The binder covers a broad surface of RimM, a bacterial ribosome maturation factor. The site takes in a tryptophan-bearing loop, an exposed strand edge, a polar turn and a hydrophobic patch toward the C-terminus. The 71-residue minibinder lays an extended segment along the loop and strand, and two helices over the turn and patch. All structures and outcomes here are a model's predictions, untested by experiment.

Target sequence: MKDDLLEIGKIVNTHGIRGEVKIQPWCDEPELFDELEYLFIEGEKYNIVRNRFHKTCQIVQLENVNNIDDAERFKNKIVYINRDALELPEGRYYIADIEGLTVKEQNGRILGVVDEIIKTGSNDVYSLKDTFNKKPVLIPVIEGVVLETNIDGGYIVVKLPKGLIDD

Starting binder sequence: RSLSRRPDGRFYLFIDGPSPTDDGEAALDQLLADARRNDPDLSPRLMRRMEELFAPYRERRREEAERRRAQ

Here is the predicted structure of the unmutated complex.
Amino acid sequence: MKDDLLEIGKIVNTHGIRGEVKIQPWCDEPELFDELEYLFIEGEKYNIVRNRFHKTCQIVQLENVNNIDDAERFKNKIVYINRDALELPEGRYYIADIEGLTVKEQNGRILGVVDEIIKTGSNDVYSLKDTFNKKPVLIPVIEGVVLETNIDGGYIVVKLPKGLIDD
Amino acid sequence: RSLSRRPDGRFYLFIDGPSPTDDGEAALDQLLADARRNDPDLSPRLMRRMEELFAPYRERRREEAERRRAQ
């Protein structure tokens, strides 16, 4: 609906004379472009004819974008996908779907709302806002701490040791 | 908006939840070790705060594991 589209990159330049666009990917796994059949620019759907990764960018041929003049109008435009354009493995989420979720304990006590995700290289950390003491609360995303993630319900259930929040 | 940016200028689209096969204590140890190695993204002050914040959790998990082994 309003949040059906996800930003996945930005067209930073044209490429060649046949209307290819150079997309800076806004994701940690640029291979996702190999799974895409189409993308959206300014709300319009464009089928991907071919795609290749070069250095740090994706070079993409869009259907019916066949010359430099056509491609130039896309320069600096944001590229989007639908959330259903990819099939995520169980336990994997879009960051956009985690941000804003209410974090609560098993007894229903509200701890805050996910504000930021701190990437550590392996297990990540949620940083919460709107907390009881107005200080950020950090939630390690590990087994035994994050017990349930319910995107549709708008919440995450956690289990924290005593003293982590109250002092 | 729909993206979480790191201070290093990298973009992230995905996050993985906890692996149900991982030992939570081992996962926390790995998290702290990886955070310590990632110097550009974490200051020493932030790293110490994470260690202090997570220390009670680590102690509780060790106590629970010891109870299970004692049957």
């Amino acid at each position: 609906m309003k949040d059906d589209l996800l930003e996945i990159g930005k067209i930073v330049n044209t490429h060649g004379i046949r209307g290819e666009v150079k997309i800076q990917p806004w994701c940690d796994e640029p291979e996702l472009f190999d799974e895409l059949e189409y993308l959206f620019i300014e709300g319009e759907k464009y089928n991907i004819v071919r795609n290749r990764f070069h250095k740090t960018c994706q070079i993409v041929q869009l259907e019916n974008v066949n010359n430099i003049d056509d491609a130039e109008r896309f320069k600096n435009k944001i590229v989007y996908i639908n959330r259903d354009a990819l099939e995520l493995p169980e336990g994997r989420y879009y960051i956009a779907d985690i941000e804003g979720l209410t974090v609560k304990e098993q007894n229903g006590r509200i701890l805050g709302v996910v504000d930021e995700i701190i990437k550590t290289g392996s297990n990540d950390v949620y940083s919460l806002k709107d907390t009881f003491n107005k200080k950020p609360v950090l939630i390690p995303v590990i087994e035994g701490v994050v017990l349930e993630t319910n995107i549709d319900g708008g919440y995450i259930v956690v289990k924290l040791p005593k003293g982590l929040i109250d002092d | 908006r729909s993206l979480s940016r790191r201070p290093d200028g990298r973009f992230y689209l995905f996050i993985d939840g906890p692996s149900p096969t991982d030992d939570g204590e081992a996962a926390l140890d790995q998290l702290l070790a990886d955070a310590r190695r990632n110097d550009p993204d974490l200051s020493p002050r932030l790293m110490r705060r994470m260690e202090e914040l997570f220390a009670p959790y680590r102690e509780r998990r060790r106590e629970e594991a010891e109870r299970r082994r004692a049957q």

Every substitution is in the binder. Each design is compared with the baseline, the best design so far, which at first is the starting sequence.

## Design 1: F11Y/Y57F

Binder Phe11 rests on target Trp26, and binder Tyr57 on target Ile142, Val145 and Pro161. The predicted effect is neutral, and the baseline stays. Both new rings keep these partners, suggesting that a hydroxyl matters little at either position.

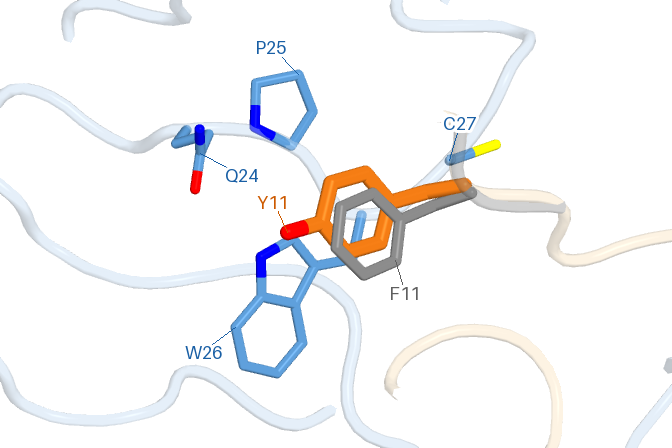
F11Y beside target Pro25 and Trp26, with the old side chain gray, the new one orange and target residues blue. Each close-up shows one of several predicted models, with close polar atoms joined by dashes; the text counts only contacts that most of the models share.

## Design 2: L28F/Q30M

In the binder's first helix, Leu28 meets target Pro140, while Gln30 grazes target Ser122. The modelled interface deteriorates. The binder cannot be placed reliably, so crowding by the larger phenylalanine is only a possible explanation.

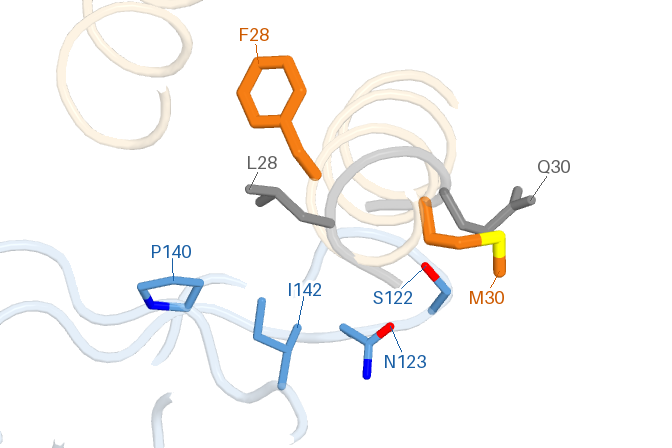
L28F/Q30M laid onto the baseline pose, near target Ser122 and Pro140.

## Design 3: P18D/A27G

Binder Pro18, in a loop, nestles against target Val141, Ile142, Glu143 and Val146; binder Ala27 also touches that isoleucine. This design is inferior by the score, and its position is uncertain. Aspartate may suit such hydrophobic and acidic neighbors poorly, and glycine may loosen the first helix.

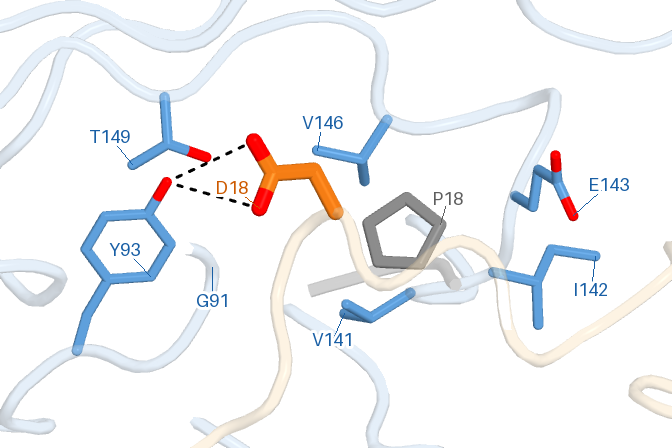
P18D near target Val141, Ile142, Glu143 and Val146.

## Design 4: L3E/F14E

Binder Leu3 touches target Trp26. Phe14, on the binder's strand, sits among target residues including Glu29, Leu32, Leu86, Leu88 and Tyr94. The variant is predicted to bind more weakly. No dependable arrangement emerges, but putting a charge into a largely nonpolar pocket is probably costly.

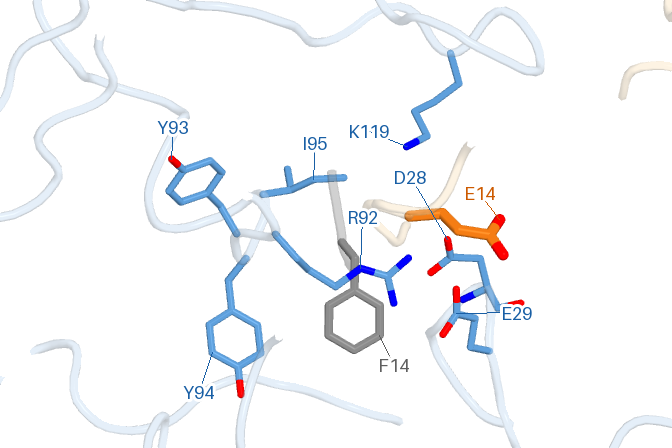
F14E laid onto the baseline pose, near target Glu29, Arg92 and Tyr94.

## Design 5: R6Y/Y12V

Binder loop residues Arg6 and Tyr12 both contact target Lys119, and the tyrosine also reaches target Asp28. The pair is computed to be unfavorable. With the new geometry unresolved, the contacts cannot show which substitution is responsible.

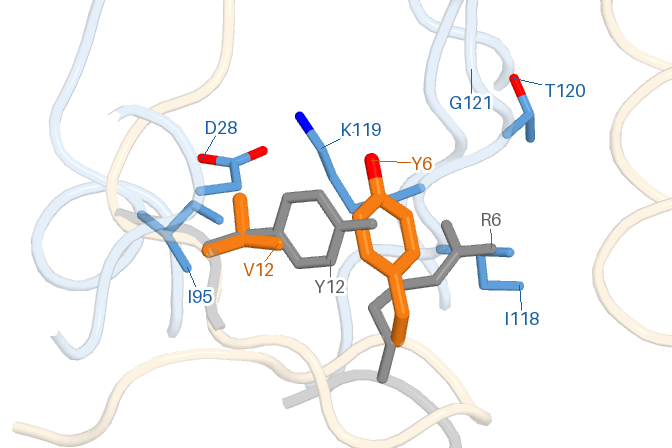
R6Y/Y12V near target Asp28 and Lys119.

## Design 6: F14Y/A27Y

Binder Phe14 occupies the leucine-lined pocket, and binder Ala27 faces target Ile142. The predicted effect is negative, and the binding mode is in doubt. A buried hydroxyl at position 14 or excess bulk at 27 could account for it.

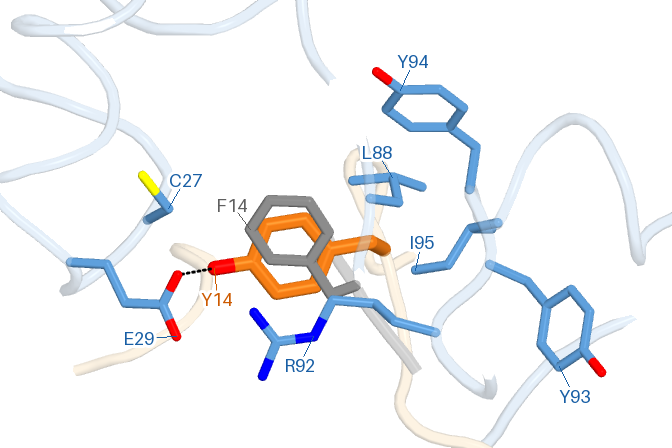
F14Y near target Leu88, Arg92 and Tyr94.

## Design 7: L13H/L42I

Binder Leu13 lies against target Cys27 and Tyr94, with its backbone hydrogen-bonded to target Asp28 and Ile95. Binder Leu42 only brushes target Ile118. By the score, the design is inferior. Its placement is unreliable, though a polar histidine in a nonpolar seat seems the likelier cause.

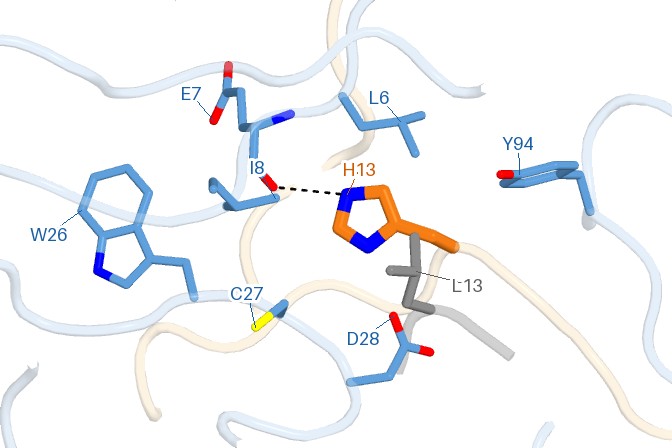
L13H near target Ile8, Cys27 and Tyr94.

## Design 8: P18F/D34T

Binder Pro18 fits against the target loop around Ile142, and binder Asp34 hydrogen-bonds to target Ser122. Weaker binding is predicted, without a trustworthy structure. Losing either proline's rigidity or the hydrogen bond might contribute.

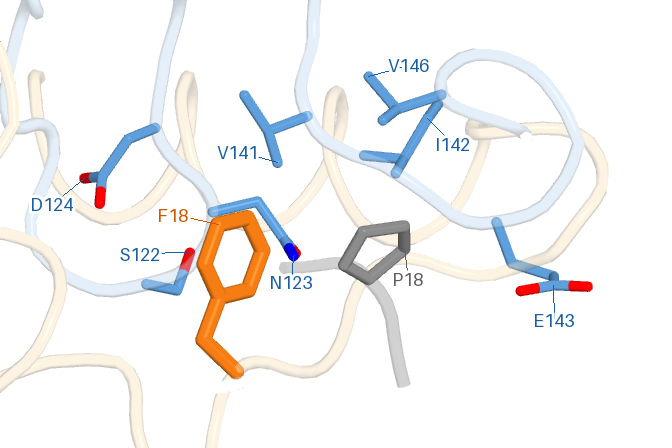
P18F laid onto the baseline pose, near target Val141, Ile142 and Glu143.

## Design 9: I15P/L53S

Binder Ile15 pairs its backbone with target Tyr93, and its side chain meets target Ile95, Ile117 and Tyr126, among others. Binder Leu53 touches target Leu138. The modelled interface deteriorates, and the binder's position becomes unclear. Proline, lacking an amide hydrogen, may disrupt strand pairing, while serine offers little hydrophobic surface.

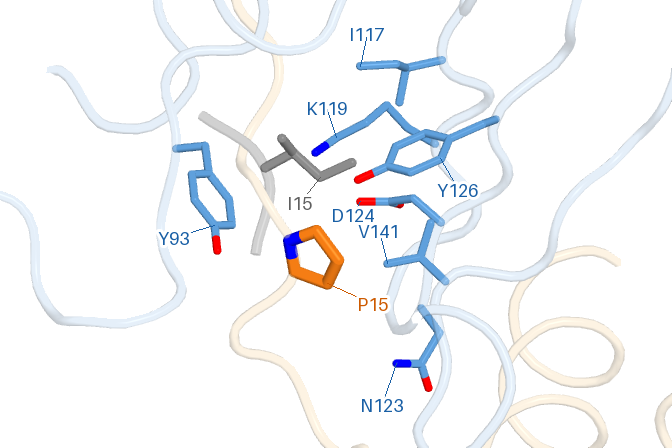
I15P laid onto the baseline pose, near target Tyr93, Ile117 and Tyr126.

## Design 10: L3R/R6G

Near the binder's N-terminus, Leu3 contacts target Trp26 and Arg6 hydrogen-bonds to the backbone of target Lys119. The score is essentially unchanged, so the starting sequence remains the baseline. Binder Arg3 keeps the tryptophan contact and adds a salt bridge to target Glu7, perhaps offsetting the glycine's lack of a steady partner.

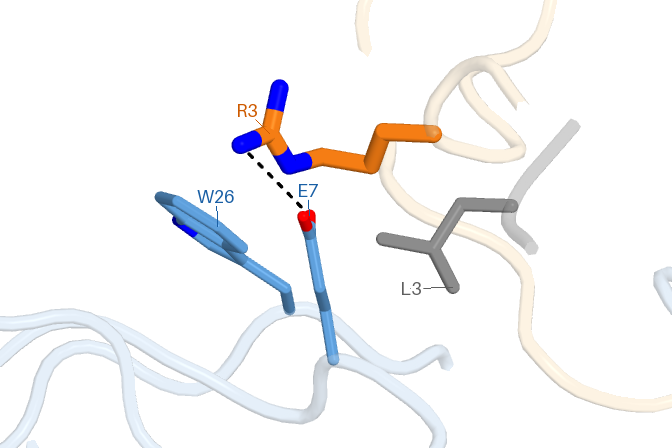
L3R beside target Glu7 and Trp26.

## Design 11: F11P/D39R

Binder Phe11 touches target Trp26 and shares a backbone hydrogen bond with target Asp28; binder Asp39, in a loop, has no lasting target contact. The modelled interface improves greatly, and this becomes the baseline.

Binder Pro11 keeps the tryptophan contact but loses the hydrogen bond, while binder Arg39 bonds to the backbone of target Lys119. Binder Arg6 now engages target Trp26 and forms a salt bridge with target Asp28. Proline may preorganize its loop and the new arginine may add an anchor, but their contributions cannot be separated.

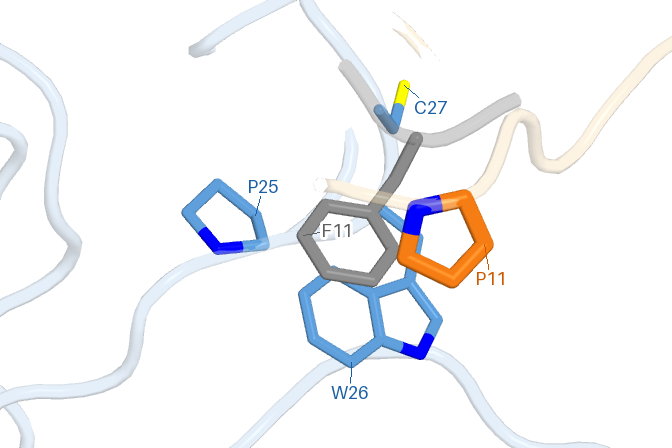
F11P beside target Pro25, Trp26 and Cys27.

## Design 12: I15A/R60M

Binder Ile15 reaches from the strand toward target Ile95, Ile117 and Tyr126. Arg60, in the binder's second helix, skims target Pro161. The variant is predicted to bind more tightly, and both substitutions are carried forward.

Binder Ala15 touches less of the target but preserves the backbone pairing with target Tyr93. Binder Met60 spreads over target Lys159, Leu160 and Pro161. Pairing may matter more than bulk at position 15, and methionine plausibly suits a nonpolar surface beside a lysine better than arginine does.

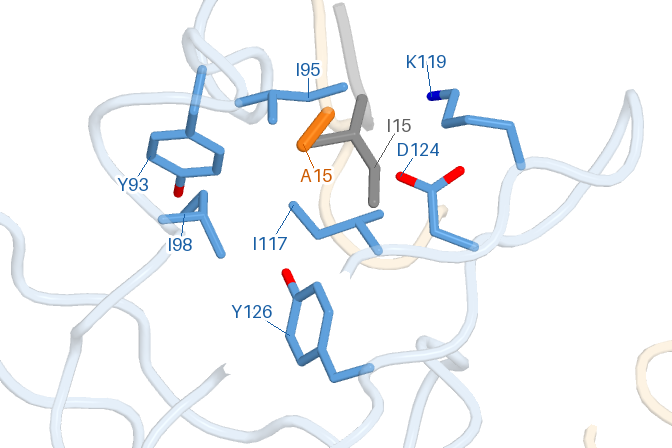
I15A near target Tyr93, Ile95 and Ile117.

## Design 13: P18I/A27I

Binder Pro18 contacts target Val141, Ile142 and Val146, while binder Ala27 just reaches target Asn123 and Ile142. The combination is computed to be unfavorable. Both isoleucines make fuller contact, but binder Asp22 loses its hydrogen bond to target Asn123. Added contact may not compensate for an altered loop shape.

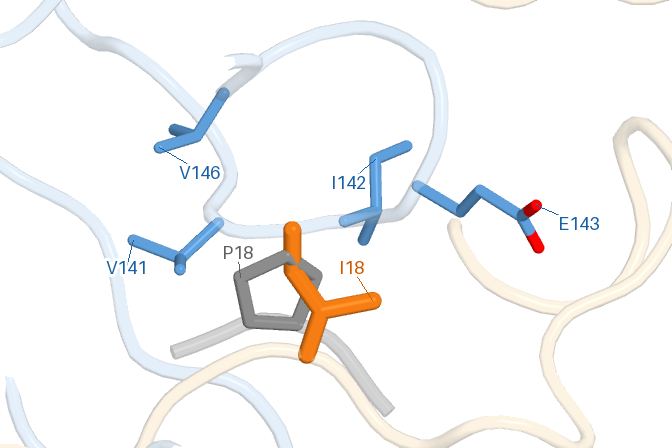
P18I against target Val141, Ile142, Glu143 and Val146.

## Design 14: R6N/P56F

Binder Arg6 engages target Trp26 and Asp28, and binder Pro56 sits on target Pro161. Predicted binding holds level, and neither substitution is kept. Binder Asn6 disengages, whereas binder Phe56 extends to target Gly163 and Leu164, so a loss and a gain may cancel.

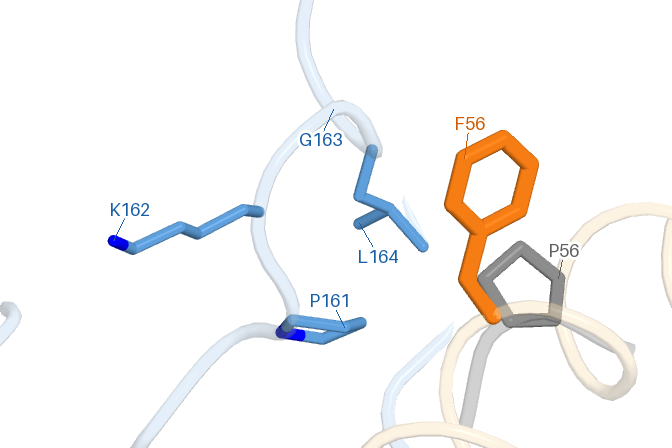
P56F near target Pro161, Gly163 and Leu164.

## Design 15: R10V/D16E

Binder Arg10 contacts target Gln24, Pro25 and Trp26; binder Asp16 forms a salt bridge with target Arg92. The design is comparable by the score, and the baseline stands. Valine retains only target Gln24, while glutamate preserves the salt bridge, suggesting that either acid can serve.

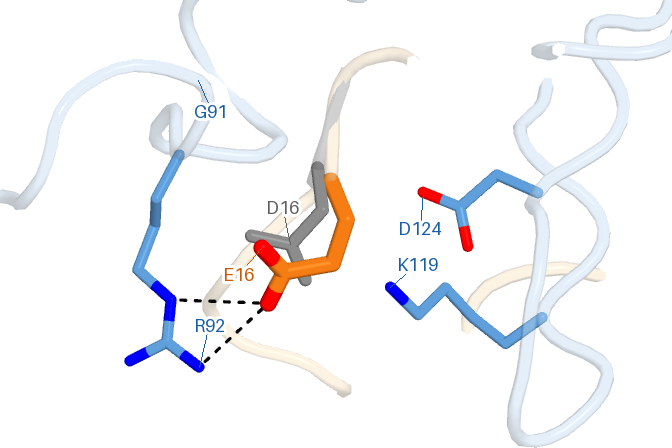
D16E near target Arg92, Lys119 and Asp124.

## Design 16: R6E/L31Y

Binder Arg6 pairs with the charge of target Asp28. Leu31, in the binder's first helix, lies against target Thr120, Asn123 and Val125. The predicted effect is strongly negative. Binder Glu6 has no steady partner and may be repelled by the aspartate. Binder Tyr31 gains hydrogen bonds to the target backbone at Asn123, Asp124 and Val141, so contacts alone do not explain the size of the drop.

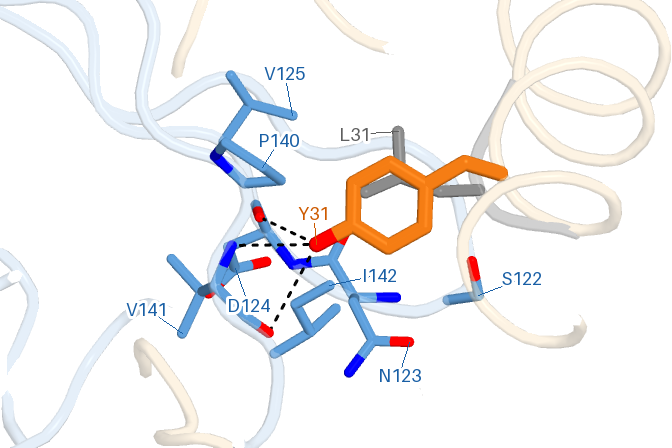
L31Y among target Asn123, Asp124, Val125 and Val141.

## Design 17: R6Y/L31T

The same binder positions change: Arg6, beside target Trp26 and Asp28, and Leu31, beside target Thr120, Asn123 and Val125. There is little computed difference, and the baseline is retained. Binder Tyr6 makes only glancing contact, and binder Thr31 hydrogen-bonds to target Asn123. Neither original residue appears essential, which points to the introduced charge or bulk as the trouble in design 16.

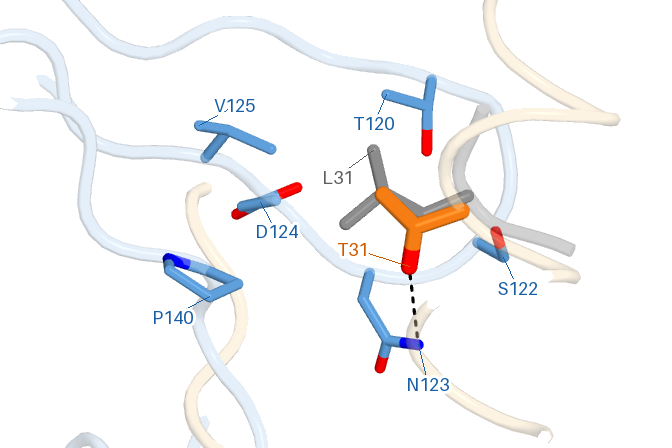
L31T near target Thr120, Asn123 and Val125.

## Design 18: S19R/R61L

Binder loop residue Ser19 lightly touches target Glu143, and Arg61, in the binder's second helix, meets target Gly144. Superior by the score, this design becomes the baseline. Binder Arg19 hydrogen-bonds to the backbone of target Ser122, and binder Leu61 covers target Ile142. Binder Asp16 gains a salt bridge to target Lys119, though it also nears the like charge of target Asp124. Both polar and hydrophobic gains may contribute.

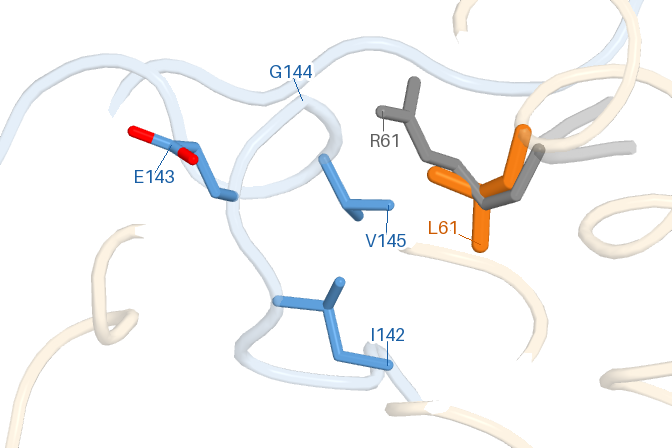
R61L near target Ile142, Gly144 and Val145.

## Design 19: D16P/L31A

Binder Asp16 bridges target Arg92 and Lys119, while binder Leu31 spans target Thr120, Asn123, Val125, Pro140 and Ile142. The modelled interface deteriorates, and the pair is dropped. Proline gives up the salt bridges and a backbone hydrogen bond to target Asp124, and alanine reaches only target Asn123. Either loss could explain the result.

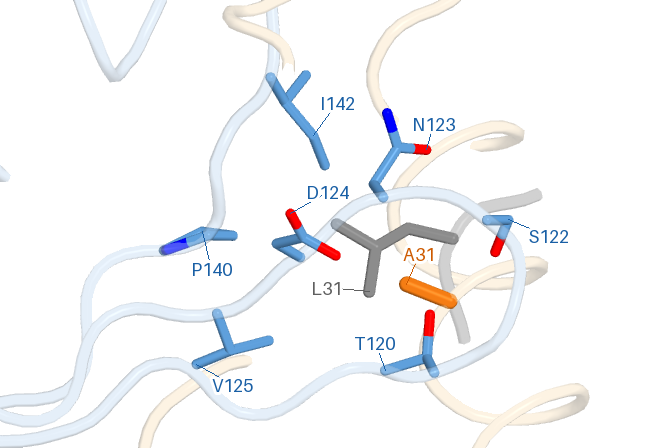
L31A near target Asn123, Val125 and Pro140.

## What RimM wants from a binder

The best overall is design 18, which carries F11P/I15A/S19R/D39R/R60M/R61L and is far superior to the start by the score.

Final binder sequence: RSLSRRPDGRPYLFADGPRPTDDGEAALDQLLADARRNRPDLSPRLMRRMEELFAPYREMLREEAERRRAQ

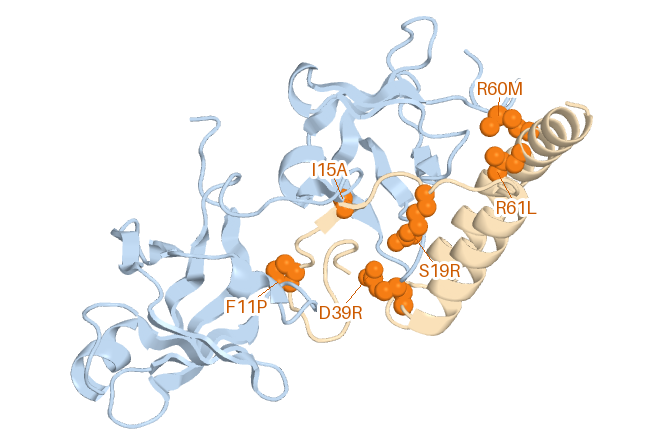
The final complex, with the target pale blue, the binder pale orange and side chains that differ from the start as orange spheres.

The predictions favor an extended segment at binder positions 13 to 17 that pairs with the target's backbone. They prefer hydrophobic Leu13 and Phe14 on the binder, accept a small alanine at 15, and suit an acid at 16 facing target Arg92. Proline fits binder loop positions 11 and 18, and every design replacing the latter fares worse.

On the binder's helices, the predictions favor a small residue at 27, moderate size at 28 and 31, and nonpolar or aromatic side chains at 53, 54, 57, 60 and 61 over target Leu138, Pro140, Ile142 and Pro161. Arginines at binder positions 19 and 39 can reach the backbone of the target's polar turn.

Disfavored designs put charged or polar groups at binder positions 13 or 14, proline in the strand at 15 or 16, or large side chains at 27, 28 or 31. Because the substitutions all come in pairs, each single-position preference remains an inference.